Biochemist: The target is a DUF6894 domain-containing protein from Microvirga.

Target sequence: MPRFFVHVRSNGHCWSYDEFGLDFPDVETARRRTLRAAHDLIGVFAARGQDPRDHAVEIENEAGEVVWHMPFSELFLRDL

Starting nanobody, numbered sequentially: DVQLVESGGGVVQPGGSLRLSCVASGYSISYLNMGWYRQAPGKEREKVAHINIEGRTVYADSAKGRFTISRDESKNTVYLQMNSLRPEDTAAYYCRAFDEDTFDRYWGQGTLVTVSS

Modelled complex:
């Protein structure tokens, strides 16, 4: 089962670097799980006084390639 | 602009050892997540190991117990010590630098490792 690494970037630096990754059957499954987690993080950033729109998430495959990138602003726009 | 040059590849018998080197220029490896990847003929490239800016190491399951990543900041160089080599380790080995601040990724051109009798 392929492994994916989910990294979170915040305003010009790494907020969370996924060193170990998780196994998913495909990119689409990894993306859906990442979207749910990112949506939950909006509240965490707000509670810490951080603007979630300054954050983004990346999914990297085992080859070290970015296979999905999403600024948190896309979640904010969709939910409003 | 970070440039990476790998060396130390070659032909070795099963059970043998090799030490790969990756010399970085243009930026200090003290600020980079450094890693090794490999691509066997006809296969997708895969992560082998990384060492983060704090010196913590992480290994793929296929490498654990046999390979050791390390760095020498005074030489701006990252190493992969490969022991107990198997034919399945035959691949082009690539050094990667990852800038945790910019999310920029830099790759070397690779060094070939062949494990055969």
């Amino acid at each position: 089962m392929p492994r994916f690494f989910v990294h979170v970037r915040s305003n010009g630096h790494c907020w969370s670097y996924d060193e170990f990754g998780l196994d998913f059957p495909d990119v689409e499954t990894a993306r859906r799980r990442t979207l749910r987690a990112a949506h939950d993080l909006i509240g965490v950033f707000a509670a810490r006084g951080q603007d979630p729109r300054d954050h983004a998430v990346e999914i990297e495959n085992e080859a070290g390639e970015v296979v999905w990138h999403m600024p948190f602003s896309e979640l904010f726009l969709r939910d409003l | 602009d970070v440039q990476l040059v790998e060396s130390g590849g070659g032909v070795v018998q099963p059970g043998g050892s090799l030490r790969l080197s990756c010399v970085a220029s243009g930026y200090s490896i003290s600020y980079l997540n450094m890693g090794w990847y490999r691509q066997a003929p006809g296969k997708e490239r895969e992560k082998v190991a990384h060492i983060n800016i704090e010196g913590r190491t992480v290994y793929a399951d296929s490498a654990k117990g046999r390979f050791t990543i390390s760095r020498d900041e005074s030489k701006n160089t990252v190493y992969l010590q490969m022991n107990s080599l198997r034919p399945e380790d035959t691949a082009a080995y690539y050094c990667r630098a990852f800038d945790e601040d910019t999310f920029d990724r830099y790759w070397g051109q690779g060094t070939l490792v062949t494990v055969s009798s």

All structures and outcomes here are computed, and none has been tested experimentally.

Does the F103I variant improve binding?

Structural biologist: No, it is a predicted regression. In the binder's CDR3, F103 lies against target H7, R9, C14 and E58. Isoleucine keeps R9 and C14 and picks up G12 and H13, but loses H7 and E58, perhaps for lack of reach.

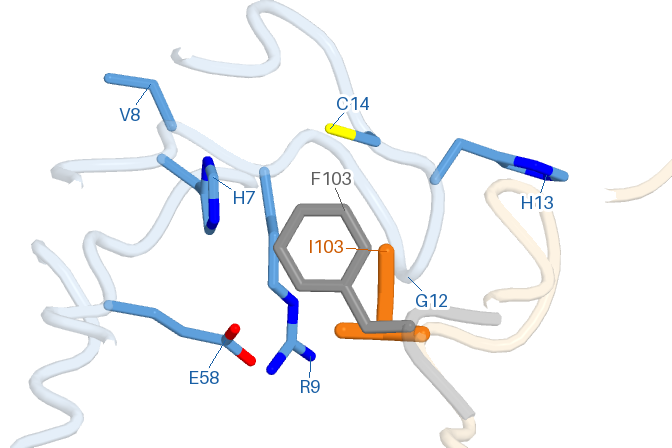
F103I near target H7, R9, C14 and E58, with the old side chain gray, the new orange and the target blue. These views use one predicted model apiece and draw its polar contacts as dashes; the discussion ignores those that don't recur across predictions.

Biochemist: Does V58Y with E100S and D101R make the association less stable?

Structural biologist: Yes, much less in the prediction, with no reliable docking. The parent's V58, in CDR2, rests against target E19 and F20, while E100 pairs backbones with target C14 and D101 is peripheral. Tyrosine may be too bulky, but its effect isn't isolated.

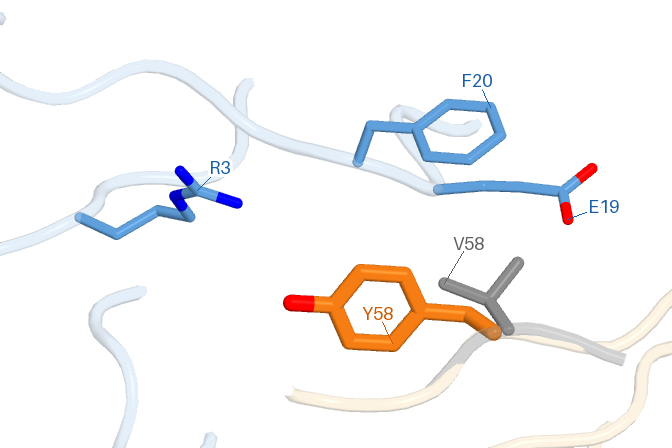
V58Y, laid onto the parent's pose, beside target R3, E19 and F20.

Biochemist: Does T102Q with R105G lose or gain affinity?

Structural biologist: It loses predicted affinity heavily, and its placement is uncertain. Binder T102 only grazes the target, whereas R105 forms salt bridges with target E58 and E60. Glycine removes those and may loosen CDR3.

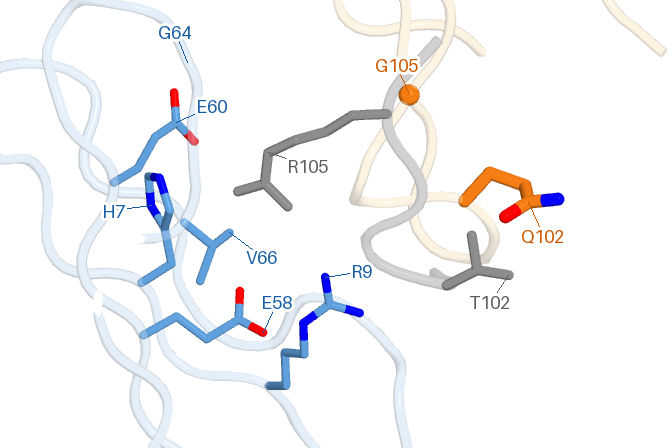
R105G and T102Q near target R9, E58 and E60.

Biochemist: V58I, R96D and E100T: good idea or bad?

Structural biologist: Bad; modelled binding drops sharply, leaving no dependable pose. In the parent's CDR3, R96 forms a salt bridge with target E60 and hydrogen bonds to Y17 and the G64 backbone. Aspartate reverses that charge, making it the likeliest cause.

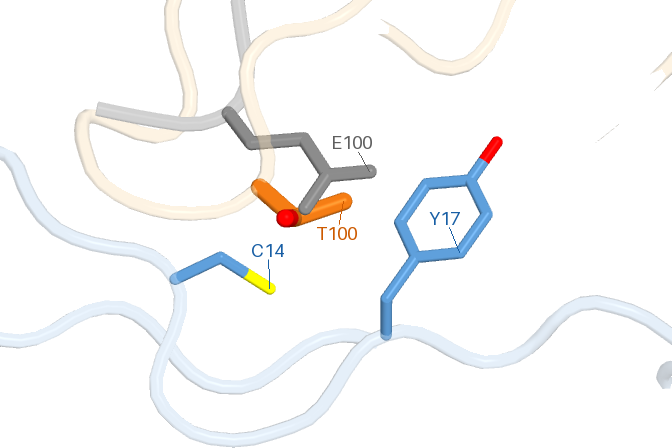
E100T beside target C14 and Y17.

Biochemist: Is N33W with R56T an improvement?

Structural biologist: No, a predicted regression. Tryptophan in CDR1 touches target Y17, as asparagine does. Threonine in CDR2 gives up R56's salt bridge to target E19, which may explain the decline.

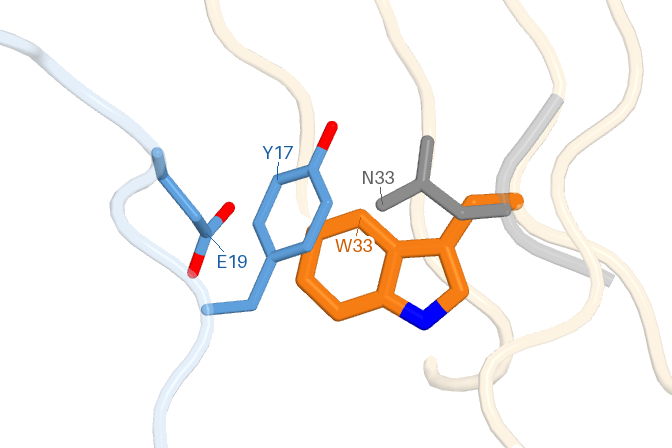
N33W beside target Y17 and E19.

Biochemist: Do V58I, D101S and R105Y destabilize the complex?

Structural biologist: No, computed stability is about the same, and the parent sequence stays. Binder I58 retains target E19 and F20, and S101 remains peripheral. Y105 trades the salt bridges for contact with target V66, so here they appear replaceable.

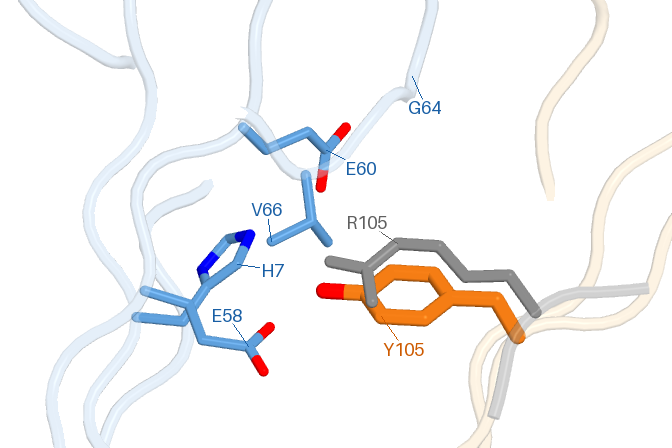
R105Y near target E58, E60 and V66.

Biochemist: Does D101Q with T102S lose or gain affinity?

Structural biologist: It gains predicted affinity and becomes the parent sequence. Both CDR3 positions only brush the target around G12, before and after, so their contacts explain little. Binder F98 now reaches target C14, and shedding a negative charge may suit this acidic target.

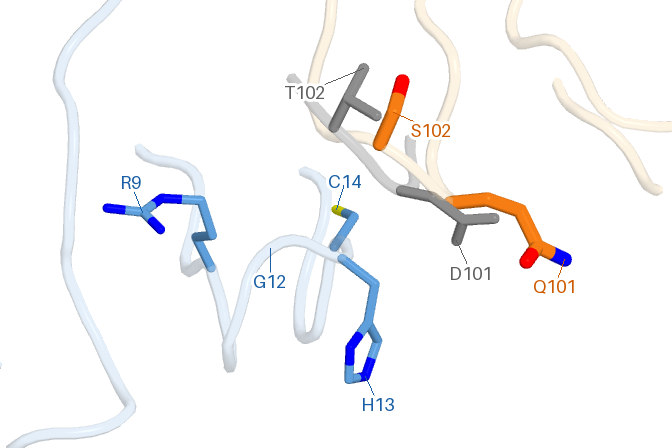
D101Q and T102S beside target R9, G12, H13 and C14.

Biochemist: V58Y with E100S: good or bad for binding?

Structural biologist: Bad; predicted binding falls steeply. Binder S100 keeps the backbone bond to target C14, and Y58 extends from target F20 to R3, F5 and E19. However, binder R96 loses its hydrogen bond to target Y17, and F98 leaves target C14. The larger ring may displace better contacts.

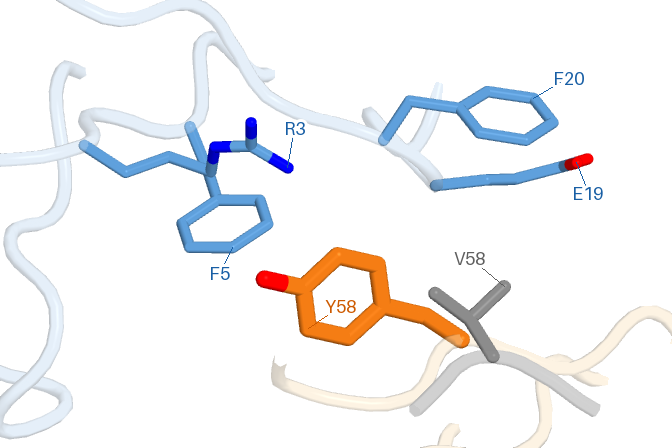
V58Y among target R3, F5, E19 and F20.

Biochemist: Do N52D, R96K and F98L improve binding?

Structural biologist: No, they bring a large predicted regression and no trustworthy pose. Binder N52 hydrogen bonds to target E19, which aspartate would probably repel. Lysine lacks R96's branched hydrogen-bonding group, and leucine removes F98's ring from target C14 and Y17.

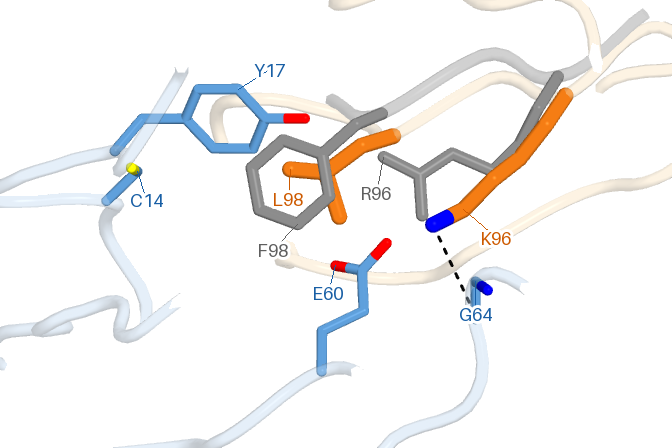
R96K and F98L near target C14, Y17, E60 and G64.

Biochemist: Do H50N, Q101N and R105M make the association less stable?

Structural biologist: Yes, far less, as modelled, and the docking is unresolved. The parent's H50, in CDR2, contacts target E19, and Q101 is marginal. Methionine cannot replace R105's salt bridges, though the neutral R105Y variant suggests that losing them isn't the whole explanation.

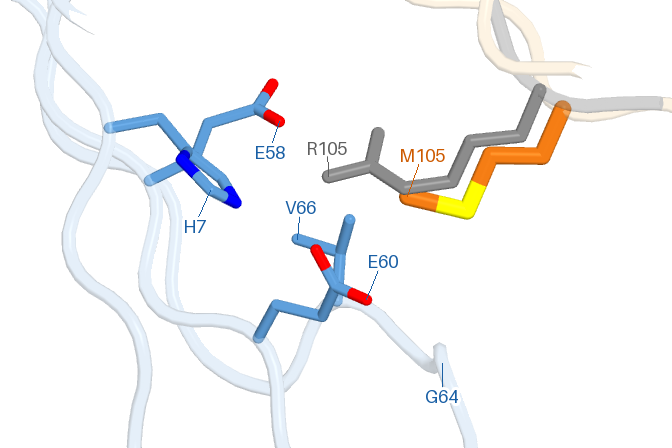
R105M near target E58, E60 and V66.

Biochemist: Do R96K, F98L and F103H lose or gain affinity?

Structural biologist: They lose much predicted affinity, with no settled pose. The binder's R96 and F98 both engage target Y17, while F103 covers the target strands around H7 and C14. A more polar histidine may cover them poorly, but all these changes could contribute.

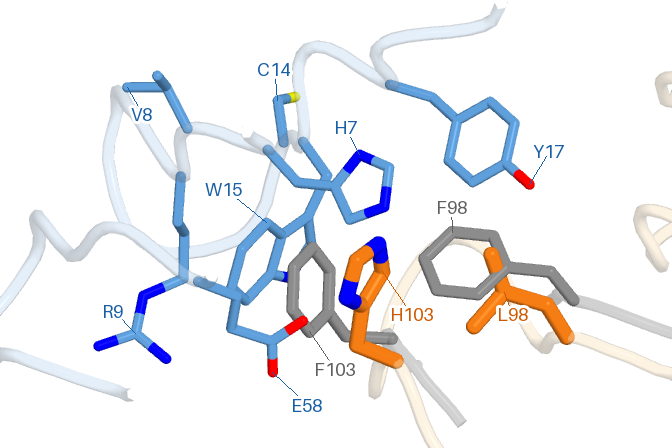
F103H and F98L near target H7, R9, C14 and Y17.

Biochemist: Is N33I a good idea or a bad one?

Structural biologist: Good; predicted affinity rises, and it joins the parent sequence. Both side chains touch target Y17. A hydrophobic group probably suits that aromatic ring better than a polar amide does.

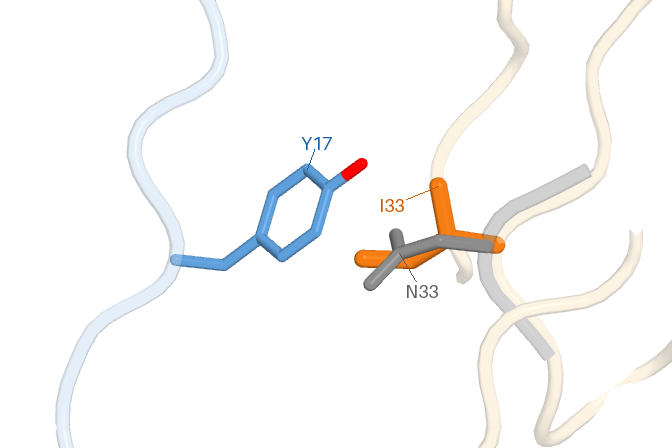
N33I beside target Y17.

Biochemist: Are H50N, F98V and E100L an improvement?

Structural biologist: No, a computed regression. Binder L100 preserves the backbone bond to target C14. N50 loses histidine's hydrogen bond to target E19, while V98 leaves target C14 and only skims Y17. Both seem too short.

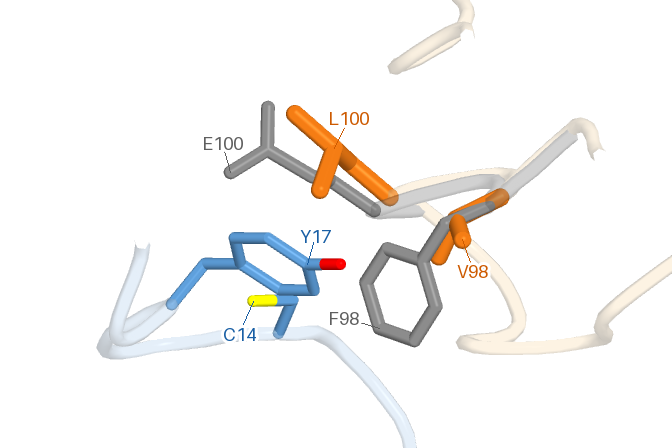
E100L and F98V beside target C14 and Y17.

Biochemist: Do S28T, E100I and F103M destabilize the association?

Structural biologist: No, it is predicted to become more stable, and all three enter the parent sequence. Binder position 28, in CDR1, makes no lasting contact either way, and I100 keeps the backbone bond to target C14. M103 gives up target H7 and V8, adds H13, and retains R9, C14 and, unlike isoleucine earlier, E58. Binder S102 gains a backbone hydrogen bond to target R9. Flexible methionine may let the loop settle, though no substitution is isolated.

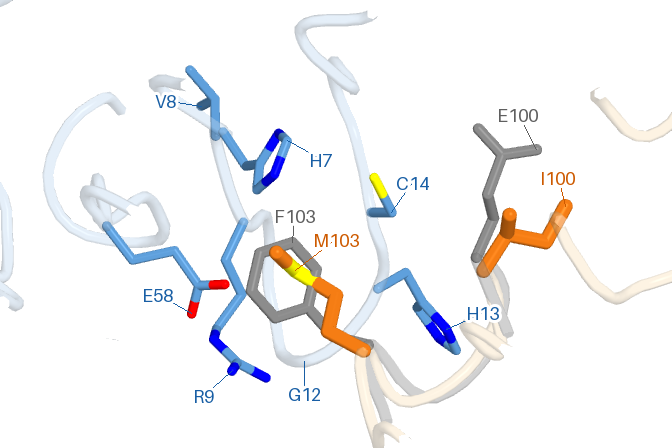
F103M and E100I near target R9, H13, C14 and E58.

Biochemist: Do H50P, R96K and S102G lose or gain affinity?

Structural biologist: Predicted affinity falls greatly, and no clear pose emerges. Proline removes binder H50's hydrogen bond to target E19 and may distort its strand. Lysine again replaces R96, and glycine may loosen the backbone that binds target R9.

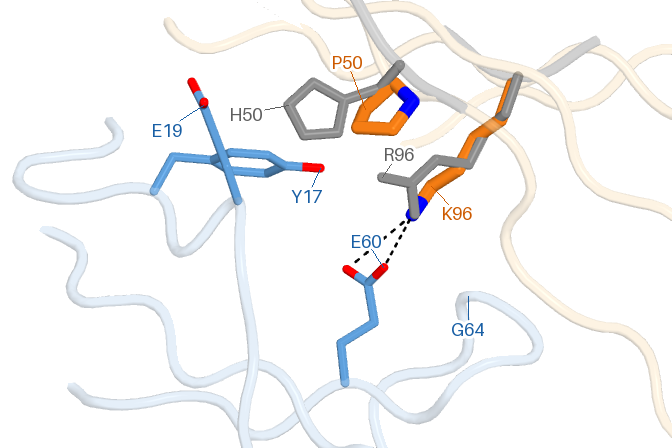
R96K and H50P near target Y17, E19, E60 and G64.

Biochemist: V58P, R96H and F98W: good idea or bad?

Structural biologist: Bad; expected binding drops sharply, without a credible docking. Histidine is shorter than arginine and mostly uncharged, so it probably cannot bridge to target E60. Tryptophan may crowd target Y17, and proline may disturb the binder beside target F20.

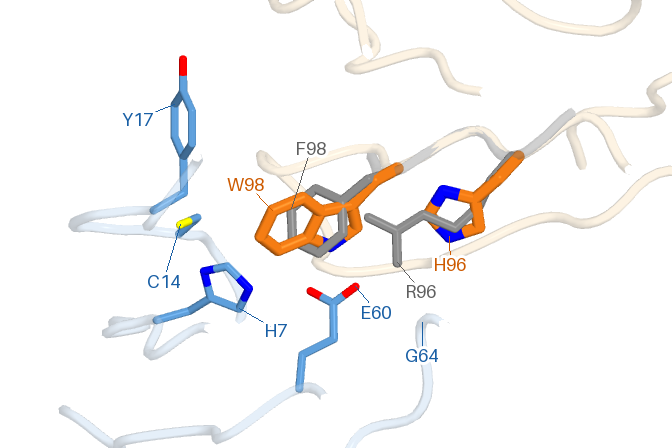
F98W and R96H near target C14, Y17 and E60.

Biochemist: Do V58M, S102F and R105Y improve binding?

Structural biologist: No, the predicted regression is large. Binder M58 keeps target F20 but loses E19, and F102 retains the backbone bond to target R9. Y105 exchanges salt bridges for a hydrogen bond to target E58 and contact with V66. R105Y appeared in a neutral variant, so its companions or the changed parent may matter.

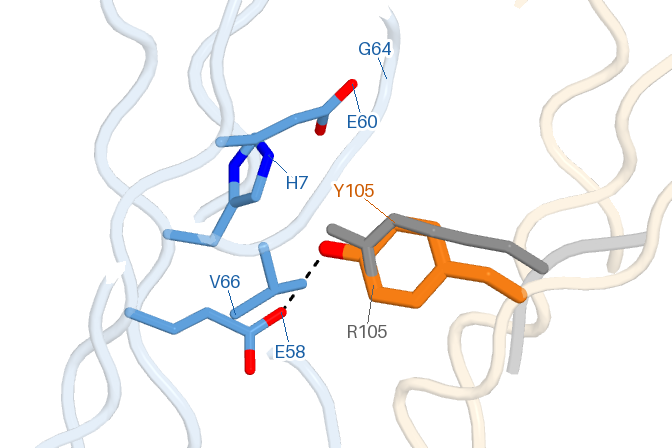
R105Y beside target E58, E60 and V66.

Biochemist: Does I33F with I100A make the association less stable?

Structural biologist: Yes, in the prediction. Binder F33 still meets target Y17 and A100 still bonds to target C14, but S102 loses its backbone bond to target R9. Alanine may support the loop less well, or phenylalanine may fit less snugly.

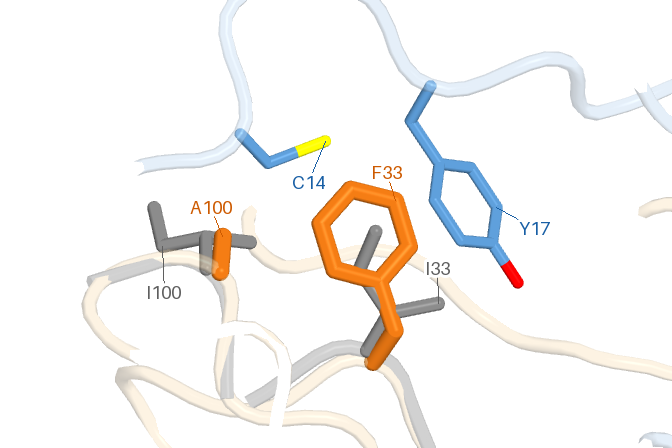
I100A and I33F beside target C14 and Y17.

Biochemist: Does R96M lose or gain affinity?

Structural biologist: It suffers a large predicted loss. Methionine makes no stable target contact, forfeiting arginine's bonds to Y17, E60 and G64. Binder R45, F98 and M103 lose contacts too, suggesting that R96 positions much of the interface.

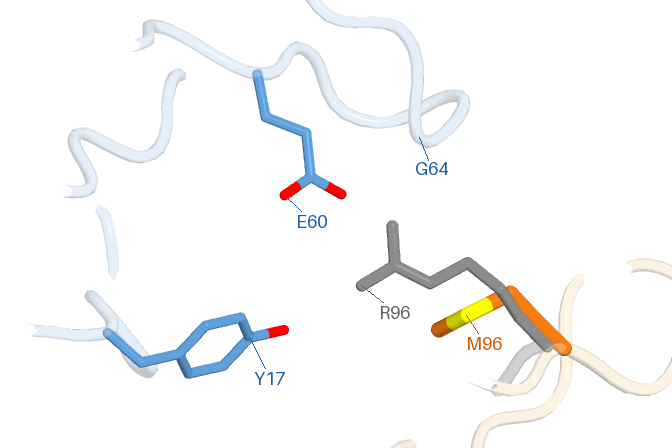
R96M near target Y17, E60 and G64.

Biochemist: Which design is best overall?

Structural biologist: The one carrying S28T, N33I, E100I, D101Q, T102S and F103M. It is predicted to bind far better than the start, with a confidently modelled interface.

Final sequence: DVQLVESGGGVVQPGGSLRLSCVASGYTISYLIMGWYRQAPGKEREKVAHINIEGRTVYADSAKGRFTISRDESKNTVYLQMNSLRPEDTAAYYCRAFDIQSMDRYWGQGTLVTVSS

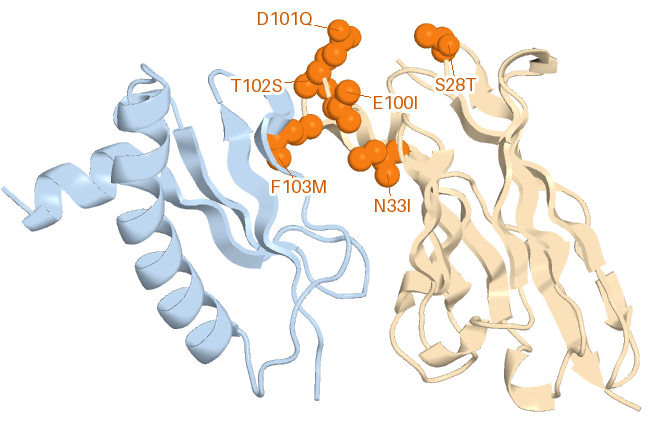
The final complex, with the target pale blue, the binder pale orange and side chains differing from the start as orange spheres.

Biochemist: What does this target want from a binder?

Structural biologist: The predictions favor arginine at binder position 96, linking target Y17, E60 and G64. They favor keeping H50, N52 and R56 as polar partners for target E19, and R105 opposite target E58 and E60, although one variant tolerates tyrosine there.

Target Y17 suits the hydrophobic I33 and aromatic F98, and target F20 a compact side chain like V58. The binder's backbone at 100 to 102 bonds to target C14, H13 and R9, with uncharged side chains there and M103 alongside. Framework Y37, R45, K47 and W107 hold the target loop from E62 to E65, though none is varied.

The predictions argue against replacing R96 or shortening position 103 to isoleucine. More tentatively, since these changes come in combinations, they disfavor tyrosine at 58, smaller residues at 50 and 98, and new negative charge facing the target's glutamates.